# Mutating a minibinder against an Acidocella ABM domain-containing protein

The target was an ABM domain-containing protein from Acidocella, possibly a single domain of it.

Target sequence: MLSTLIILRAKPGRENAIREALLDLAELTGLQEPGTLQLSLVQDPHDAGLFALTARCRDEAALSAYHNSDPMNRFLFFARDLLDGPMIRVAGPELFALG

Starting binder sequence: DEEEEEERRLREEFVKFRRKVKRKKKKKEEEGEDEEETEEVKRLLDEFLFYYEMLFSVRRNGGGGSEKGRKFLRRLMRRLARLAEALERLA

Modelled complex:
């Protein structure tokens, strides 16, 4: 099992567009990435521009498919001028998981 | 097929809006129009393309055959209709 975390910051005034796009990206990922076993999206309740998208992948191939999926690449292209700074990505073998 | 016909119409709308953006970009260069308004139209087109390609991906992978997939397609159609309406007002 591998997990990945993507942290994004939307520019001021762009939070709703990023939120809706991330929600639909997550839905599409759930439909098309069978190796992505868990997917969660968070918008920080104290910082409306801060989002975290987490995924749990079966193996390295599933992680690669999720990270390099066409929908993910299209989101990053669409969002390129809506994000405030670079995306932060952490990924690897799970060192601990409860559940 | 109503969904196939609607998809075809959305593709035609996308091509139409893409042409409008190119014309508006040329006109801005000649007239010195507000760059911020032109950039907002570009952002709306990028958003339209993102959701249009998502819709196409779901249909290509047979997602319209399940209830979950059909609900998602309907939501995507509503998003695209809202974006087309916004683009029509600005373009």
């Amino acid at each position: 099992m591998l997990s990945t975390l993507i942290i994004l910051r939307a520019k001021p005034g762009r939070e709703n567009a990023i939120r809706e796009a991330l929600l639909d990206l997550a839905e599409l990922t759930g439909l098309q990435e069978p190796g992505t076993l868990q997917l969660s999206l968070v918008q920080d309740p104290h910082d409306a521009g801060l989002f975290a998208l987490t995924a749990r992948c079966r193996d390295e191939a599933a992680l690669s498919a999720y990270h390099n999926s066409d929908p993910m690449n299209r989101f990053l292209f669409f969002a390129r001028d809506l994000l405030d700074g670079p995306m932060i990505r952490v990924a690897g073998p799970e060192l601990f998981a409860l559940g | 097929d109503e969904e196939e016909e609607e998809e075809r119409r959305l593709r035609e709308e996308f091509v139409k809006f893409r042409r409008k953006v190119k014309r508006k970009k040329k006109k801005k260069e000649e007239e010195g129009e507000d760059e911020e308004e032109t950039e907002e139209v570009k952002r709306l087109l990028d958003e339209f393309l993102f959701y249009y390609e998502m819709l196409f991906s779901v249909r290509r992978n047979g997602g319209g055959g399940s209830e979950k997939g059909r609900k998602f397609l309907r939501r995507l159609m509503r998003r695209l209709a809202r974006l087309a309406e916004a683009l029509e007002r600005l373009a």

All structures and binding changes described here came from computational modelling of the interface, and none was measured.

## Round 1: lysine in place of Arg75

This mutation in the binder's helix 3 left predicted affinity about the same. Lysine formed salt bridges with the target's Asp24 and Glu27, as arginine had, so either positive side chain seemed to suit that acidic patch. The starting design remained the template, meaning the best design so far.

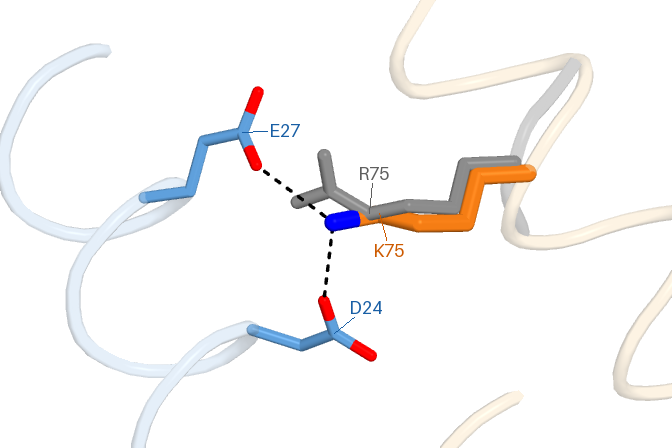
Lysine in place of Arg75 near Asp24 and Glu27, with the old side chain gray, the new one orange and target residues blue. Here and below, any dashes link polar atoms that lie close in one sampled model; a bond that most other predictions lack is treated as absent in the text.

## Round 2: isoleucine in place of Asn61, lysine in place of Arg79

The pair outperformed the template in silico and was carried forward. In helix 2, Asn61 had only grazed the target's Gln32, whereas isoleucine packed against Leu31 and Gln32. In helix 3, Lys79 kept arginine's salt bridges to the target's Glu20 and Asp24 but lost its packing.

The binder's Ser57 traded a hydrogen bond to Gln32 for contact with the target's Leu28, and its Lys68 left Leu31. Added nonpolar contact may explain the gain, although neither mutation was tested alone.

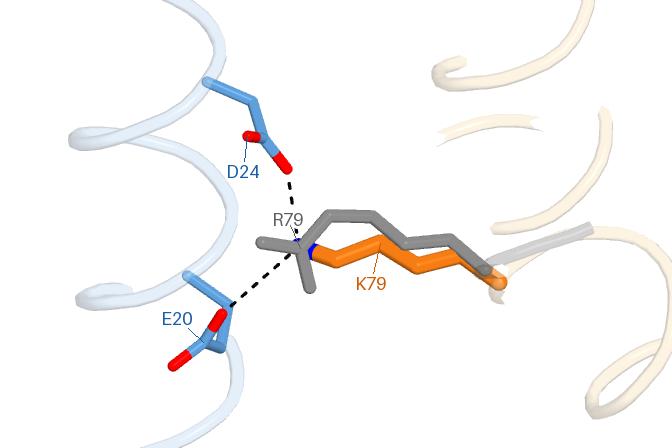
Lysine in place of Arg79, with target Glu20 and Asp24.

## Round 3: lysine in place of Arg75, glutamate in place of Leu76

Predicted affinity decreased sharply with these helix 3 mutations, and no reliable binding arrangement emerged. Leu76 had lain at the edge of the target's Asp24. Since Lys75 was tolerated earlier, glutamate was the likelier cause, perhaps by repelling Asp24 or disturbing the binder's own packing.

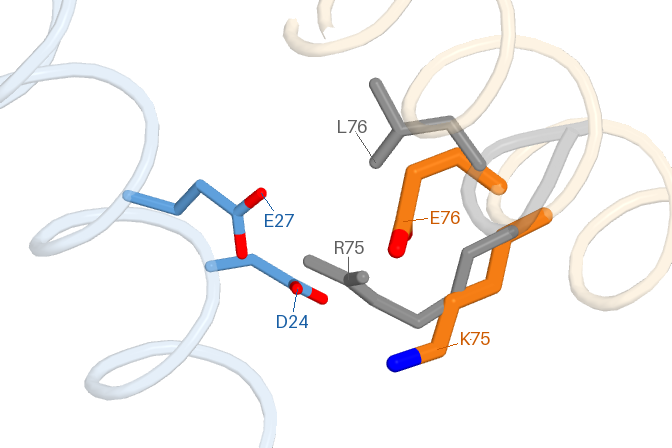
Lysine in place of Arg75 and glutamate in place of Leu76, overlaid on the earlier pose beside target Asp24 and Glu27.

## Round 4: tyrosine in place of Phe50, phenylalanine in place of Met54

This helix 2 variant underperformed badly in silico and could not be placed with confidence. Phe50 had nestled among the target's Ala21, Arg74, Phe75 and Phe78, while Met54 lay against Asp24 and Leu28. Both replacements added bulk and may have crowded the interface.

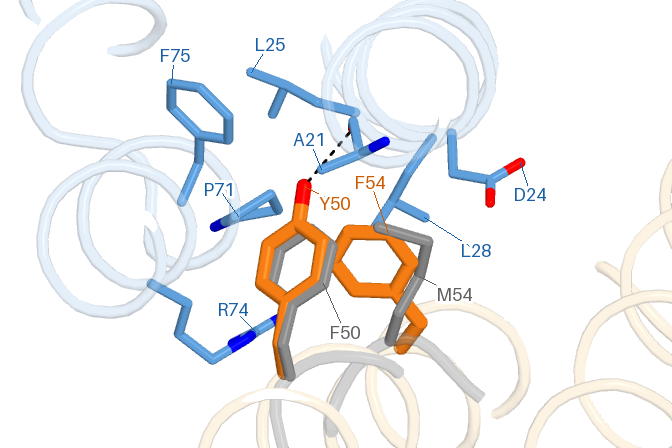
Tyrosine in place of Phe50 and phenylalanine in place of Met54, with target Ala21, Asp24, Leu28, Arg74 and Phe75.

## Round 5: tryptophan in place of Tyr51

This single helix 2 mutation caused a large decrease in predicted affinity, leaving the binder's position uncertain. Tyrosine had packed against the target's Asp24 and hydrogen-bonded to the Ala21 backbone. Tryptophan is larger and lacks the hydroxyl, so it probably could not reproduce that fit.

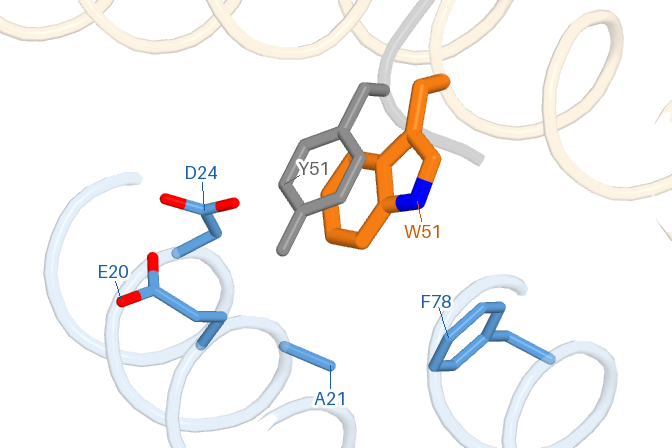
Tryptophan in place of Tyr51, with target Glu20, Ala21, Asp24 and Phe78.

## Round 6: lysine in place of Phe72

The variant underperformed the template by a wide margin in silico. From helix 3, phenylalanine had covered the target's Asp24, Glu27, Leu28 and Leu31. Lysine gained salt bridges to both acids and a hydrogen bond to the Asp24 backbone, and still touched Leu31, but lost Leu28. The polar contacts apparently could not replace hydrophobic packing.

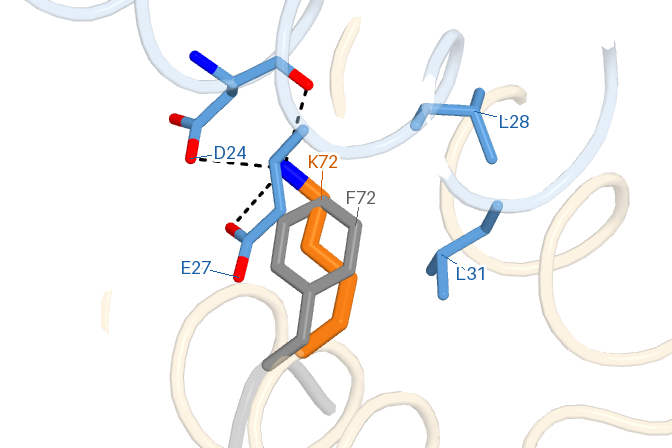
Lysine in place of Phe72, with target Asp24, Glu27, Leu28 and Leu31.

## Round 7: alanine in place of Phe50, aspartate in place of Glu53

Shortening both helix 2 side chains decreased predicted affinity steeply, with no dependable model of the complex. Alanine presumably left a cavity beside the target's Phe75 and Phe78, and aspartate may have fallen short of Arg74, where Glu53 had rested.

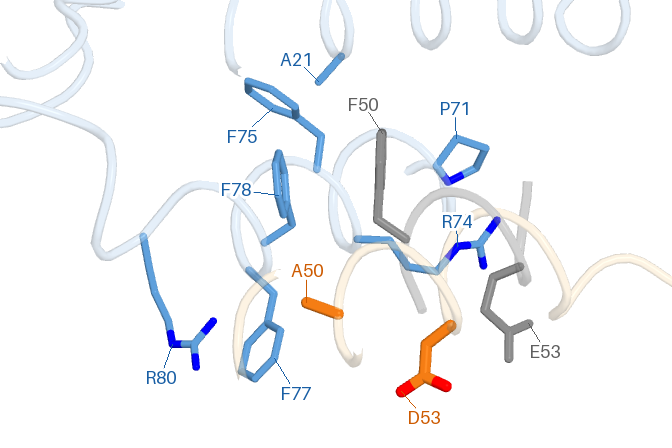
Alanine in place of Phe50 and aspartate in place of Glu53, overlaid on the earlier pose near target Arg74, Phe75 and Phe78.

## Round 8: leucine in place of Phe72

Predicted affinity held roughly steady, so the template kept phenylalanine. Leucine lost the target's Leu31 but still packed against Asp24, Glu27 and Leu28. Set beside the lysine result, this suggested that a nonpolar side chain reaching Leu28 mattered more than an aromatic ring.

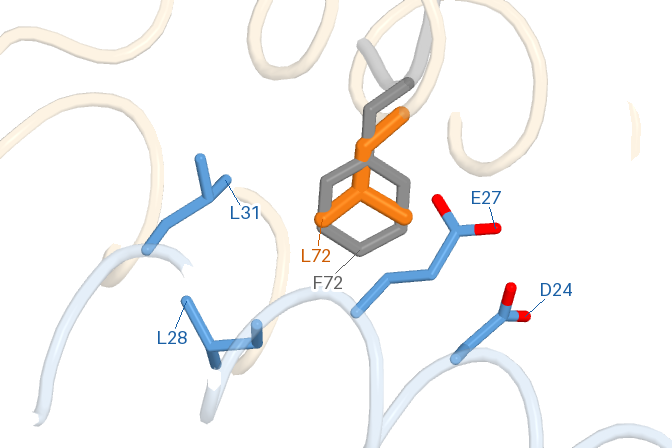
Leucine in place of Phe72, with target Asp24, Glu27, Leu28 and Leu31.

## Round 9: arginine in place of Asp46, leucine in place of Phe50

In silico, this helix 2 pair underperformed severely. Arg46 gave up aspartate's salt bridge to the target's Arg80, instead pairing with Asp81 and touching Phe77. Leu50 retained the target's Arg74 and Phe78 but lost Ala21 and Phe75, suggesting an underfilled pocket. Either mutation could have been responsible, and a new contact between the binder's Met54 and the target's Leu25 did not compensate.

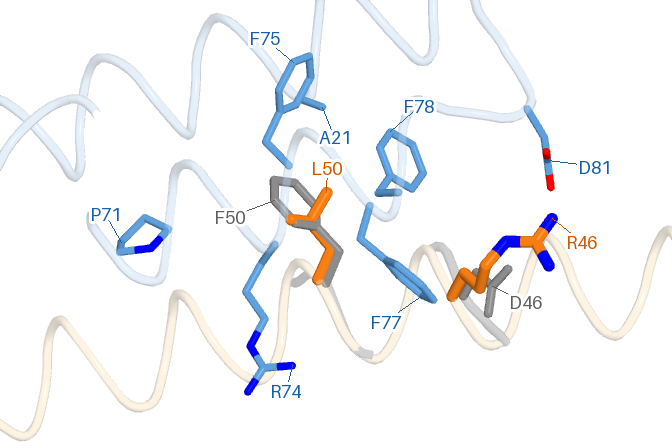
Arginine in place of Asp46 and leucine in place of Phe50, with target Arg74, Phe77, Phe78 and Asp81.

## Round 10: lysine in place of Arg43, tyrosine in place of Phe50

These helix 2 mutations made little difference to predicted affinity and were not kept. Lys43 added contact with the target's Leu82 but, like arginine, put a positive charge beside Arg14. Tyr50 preserved phenylalanine's packing and hydrogen-bonded to the target's Ala21 backbone. Its tolerance here pointed to Phe54 as the likelier problem in round 4.

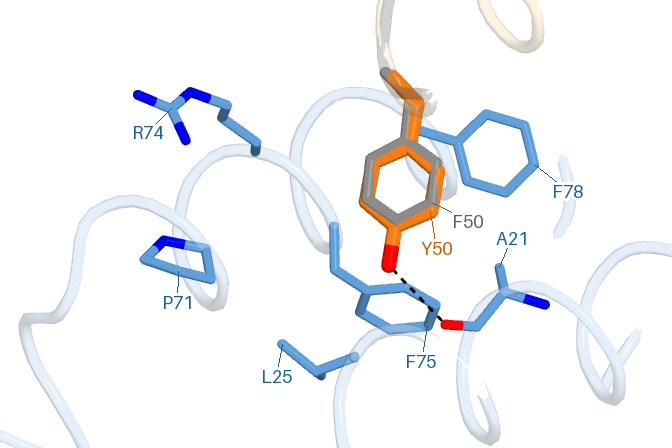
Tyrosine in place of Phe50, with target Ala21, Arg74, Phe75 and Phe78.

## Round 11: arginine in place of Met54, tyrosine in place of Arg75

A large decrease in predicted affinity followed, and the binder found no convincing placement. Arginine in helix 2 would have brought a charge against the target's hydrophobic Leu28, while tyrosine in helix 3 could not form salt bridges with Asp24 and Glu27. Both were plausible causes.

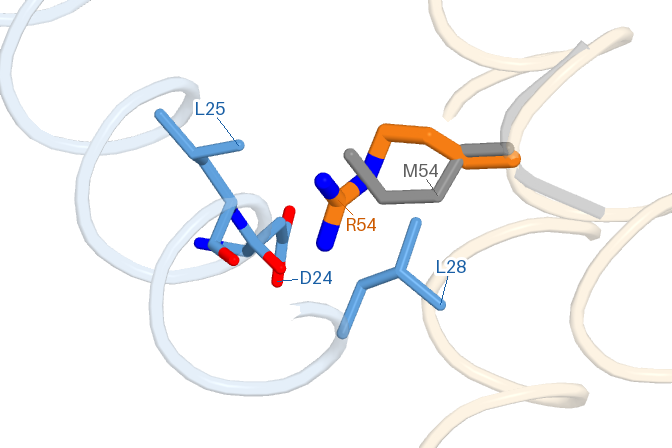
Arginine in place of Met54, overlaid on the earlier pose with target Asp24, Leu25 and Leu28.

## Round 12: phenylalanine in place of Arg43, histidine in place of Glu53

Predicted affinity increased, and this helix 2 variant became the template. Phe43 removed the like charge beside the target's Arg14 and packed against Arg14, Ala17, Phe78 and Leu82, a largely nonpolar patch. His53 kept glutamate's packing on the target's Arg74 and added a hydrogen bond.

The binder's Glu40 also regained a salt bridge to Arg14, and its Tyr51 gained hydrogen bonds to the target's Asp24 and Glu20 backbone. The credit could not be divided between the mutations.

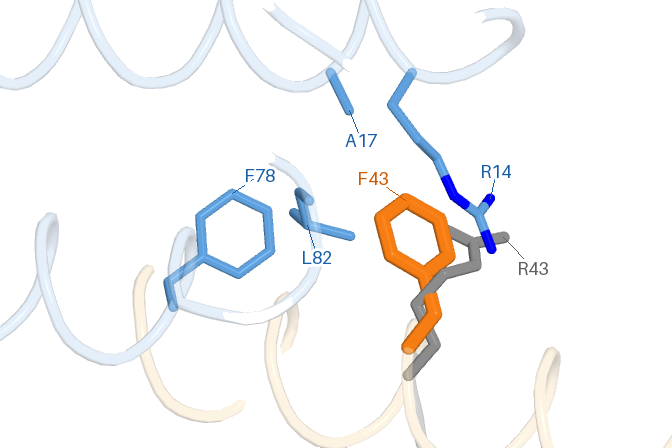
Phenylalanine in place of Arg43, with target Arg14, Ala17, Phe78 and Leu82.

## Round 13: arginine in place of Glu40, threonine in place of Asp46

Replacing these two helix 2 acids decreased predicted affinity. Their salt bridges to the target's Arg14 and Arg80 disappeared: Arg40 made no lasting contact, and Thr46 merely brushed Phe78. The binder's Lys42 and Tyr51 also lost polar bonds to the target's Asp81 and Asp24, respectively. Poorer charge pairing was the likely explanation.

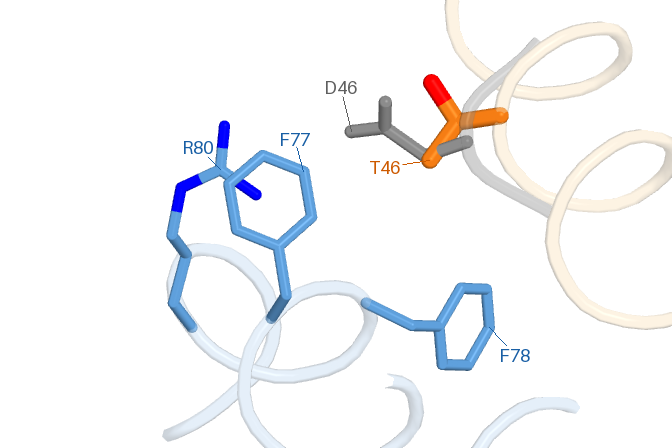
Threonine in place of Asp46, with target Phe77, Phe78 and Arg80.

## Round 14: arginine in place of Phe43, aspartate in place of Tyr51

This helix 2 combination underperformed heavily in silico, yielding no trustworthy complex. Arginine would have restored the like charge near the target's Arg14, although earlier templates had bound with it in the models. Aspartate was therefore more suspect, since it removed tyrosine's ring and set an acid near the target's Asp24.

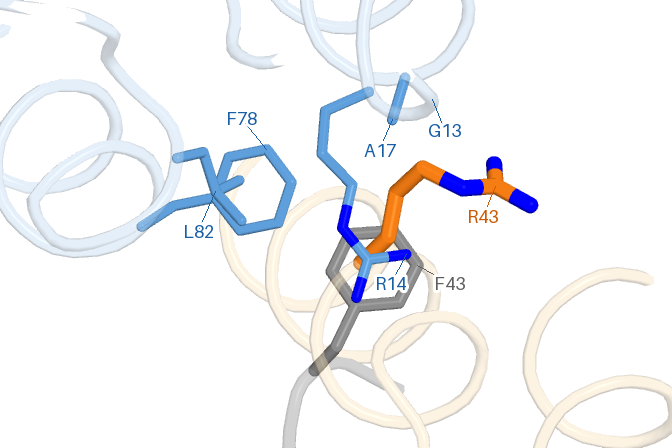
Arginine in place of Phe43, overlaid on the earlier pose with target Arg14, Ala17, Phe78 and Leu82.

## Round 15: methionine in place of Lys68

Predicted affinity was essentially unchanged, and the template stood. This helix 3 lysine had no persistent contact with the target, and methionine only skimmed Leu31, probably too lightly to matter.

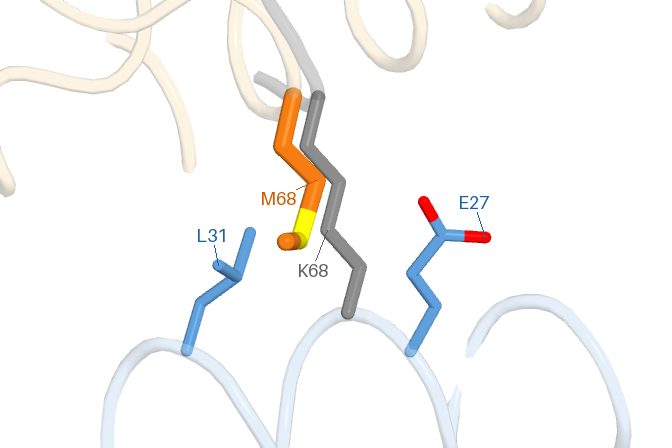
Methionine in place of Lys68, with target Glu27 and Leu31.

## Round 16: valine in place of Phe56

With this helix 2 mutation, the design outperformed the template in silico and replaced it. Neither side chain touched the target consistently, and the binder's Tyr51 lost its hydrogen bond to the target's Glu20 backbone. The contacts did not explain the gain, which may have arisen within the binder's fold.

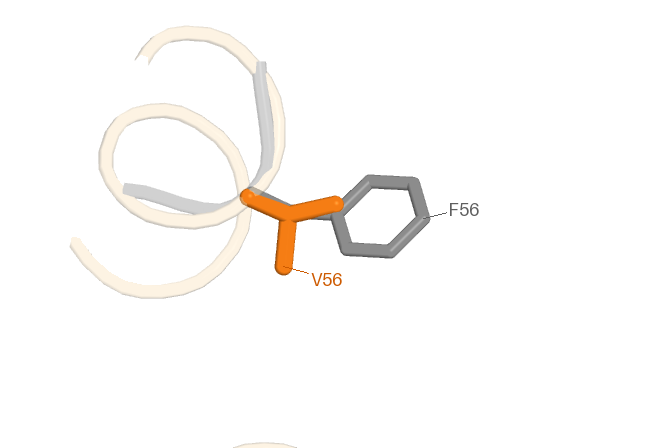
Valine in place of Phe56, with no target residue near enough to draw.

## Round 17: leucine in place of Phe14, lysine in place of Arg75

The pair underperformed in silico and was set aside. Lys75 again kept the salt bridges to the target's Asp24 and Glu27. In the binder's helix 1, neither Phe14 nor leucine made steady target contact. Given round 1, weaker internal packing by leucine was a possible cause, but the interface offered no explanation.

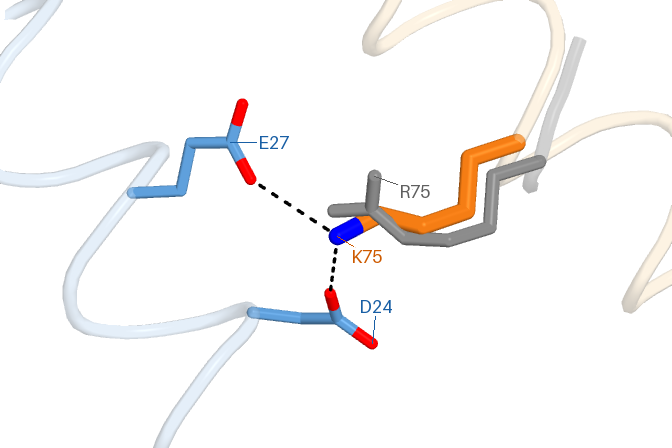
Lysine in place of Arg75, with target Asp24 and Glu27.

## The final design

The best design was the template from round 16, carrying Phe43, His53, Val56, Ile61 and Lys79. It far outperformed the starting binder in silico, and its interface was modelled with confidence.

Final binder sequence: DEEEEEERRLREEFVKFRRKVKRKKKKKEEEGEDEEETEEVKFLLDEFLFYYHMLVSVRRIGGGGSEKGRKFLRRLMRKLARLAEALERLA

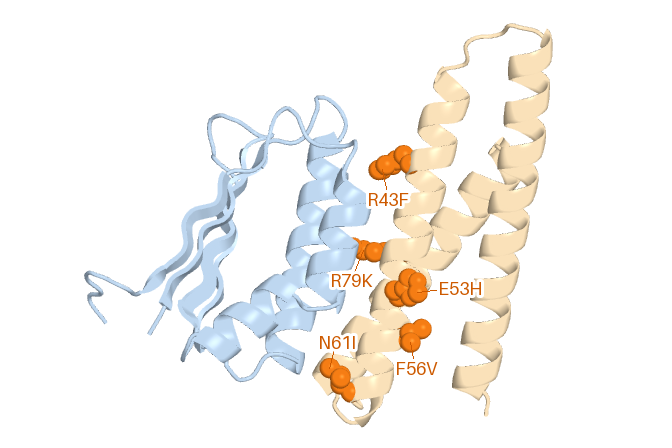
The final complex, with the target pale blue, the binder pale orange and side chains that differ from the start as orange spheres.

## What this target wanted from a binder

The predictions favored a hydrophobic center presented by the binder's helices 2 and 3. They preferred an aromatic ring at position 50 against the target's Phe75 and Phe78, tyrosine at 51 by Ala21 and Asp24, methionine at 54 by Asp24, and phenylalanine or leucine at 72 against Leu28. Phe43 with His53, and Ile61 with Lys79, helped as pairs, while Val56 helped without direct contact.

Around that center, the models favored complementary charges: binder acids at 40 and 46 facing the target's Arg14 and Arg80, and positive residues at 75 and 79 facing Glu20, Asp24 and Glu27.

The clearest mutations to avoid were tryptophan at 51 and lysine at 72. Smaller residues at 50, phenylalanine or arginine at 54, and acids at 51 or 76 also accompanied large predicted losses, though only in combination with other mutations.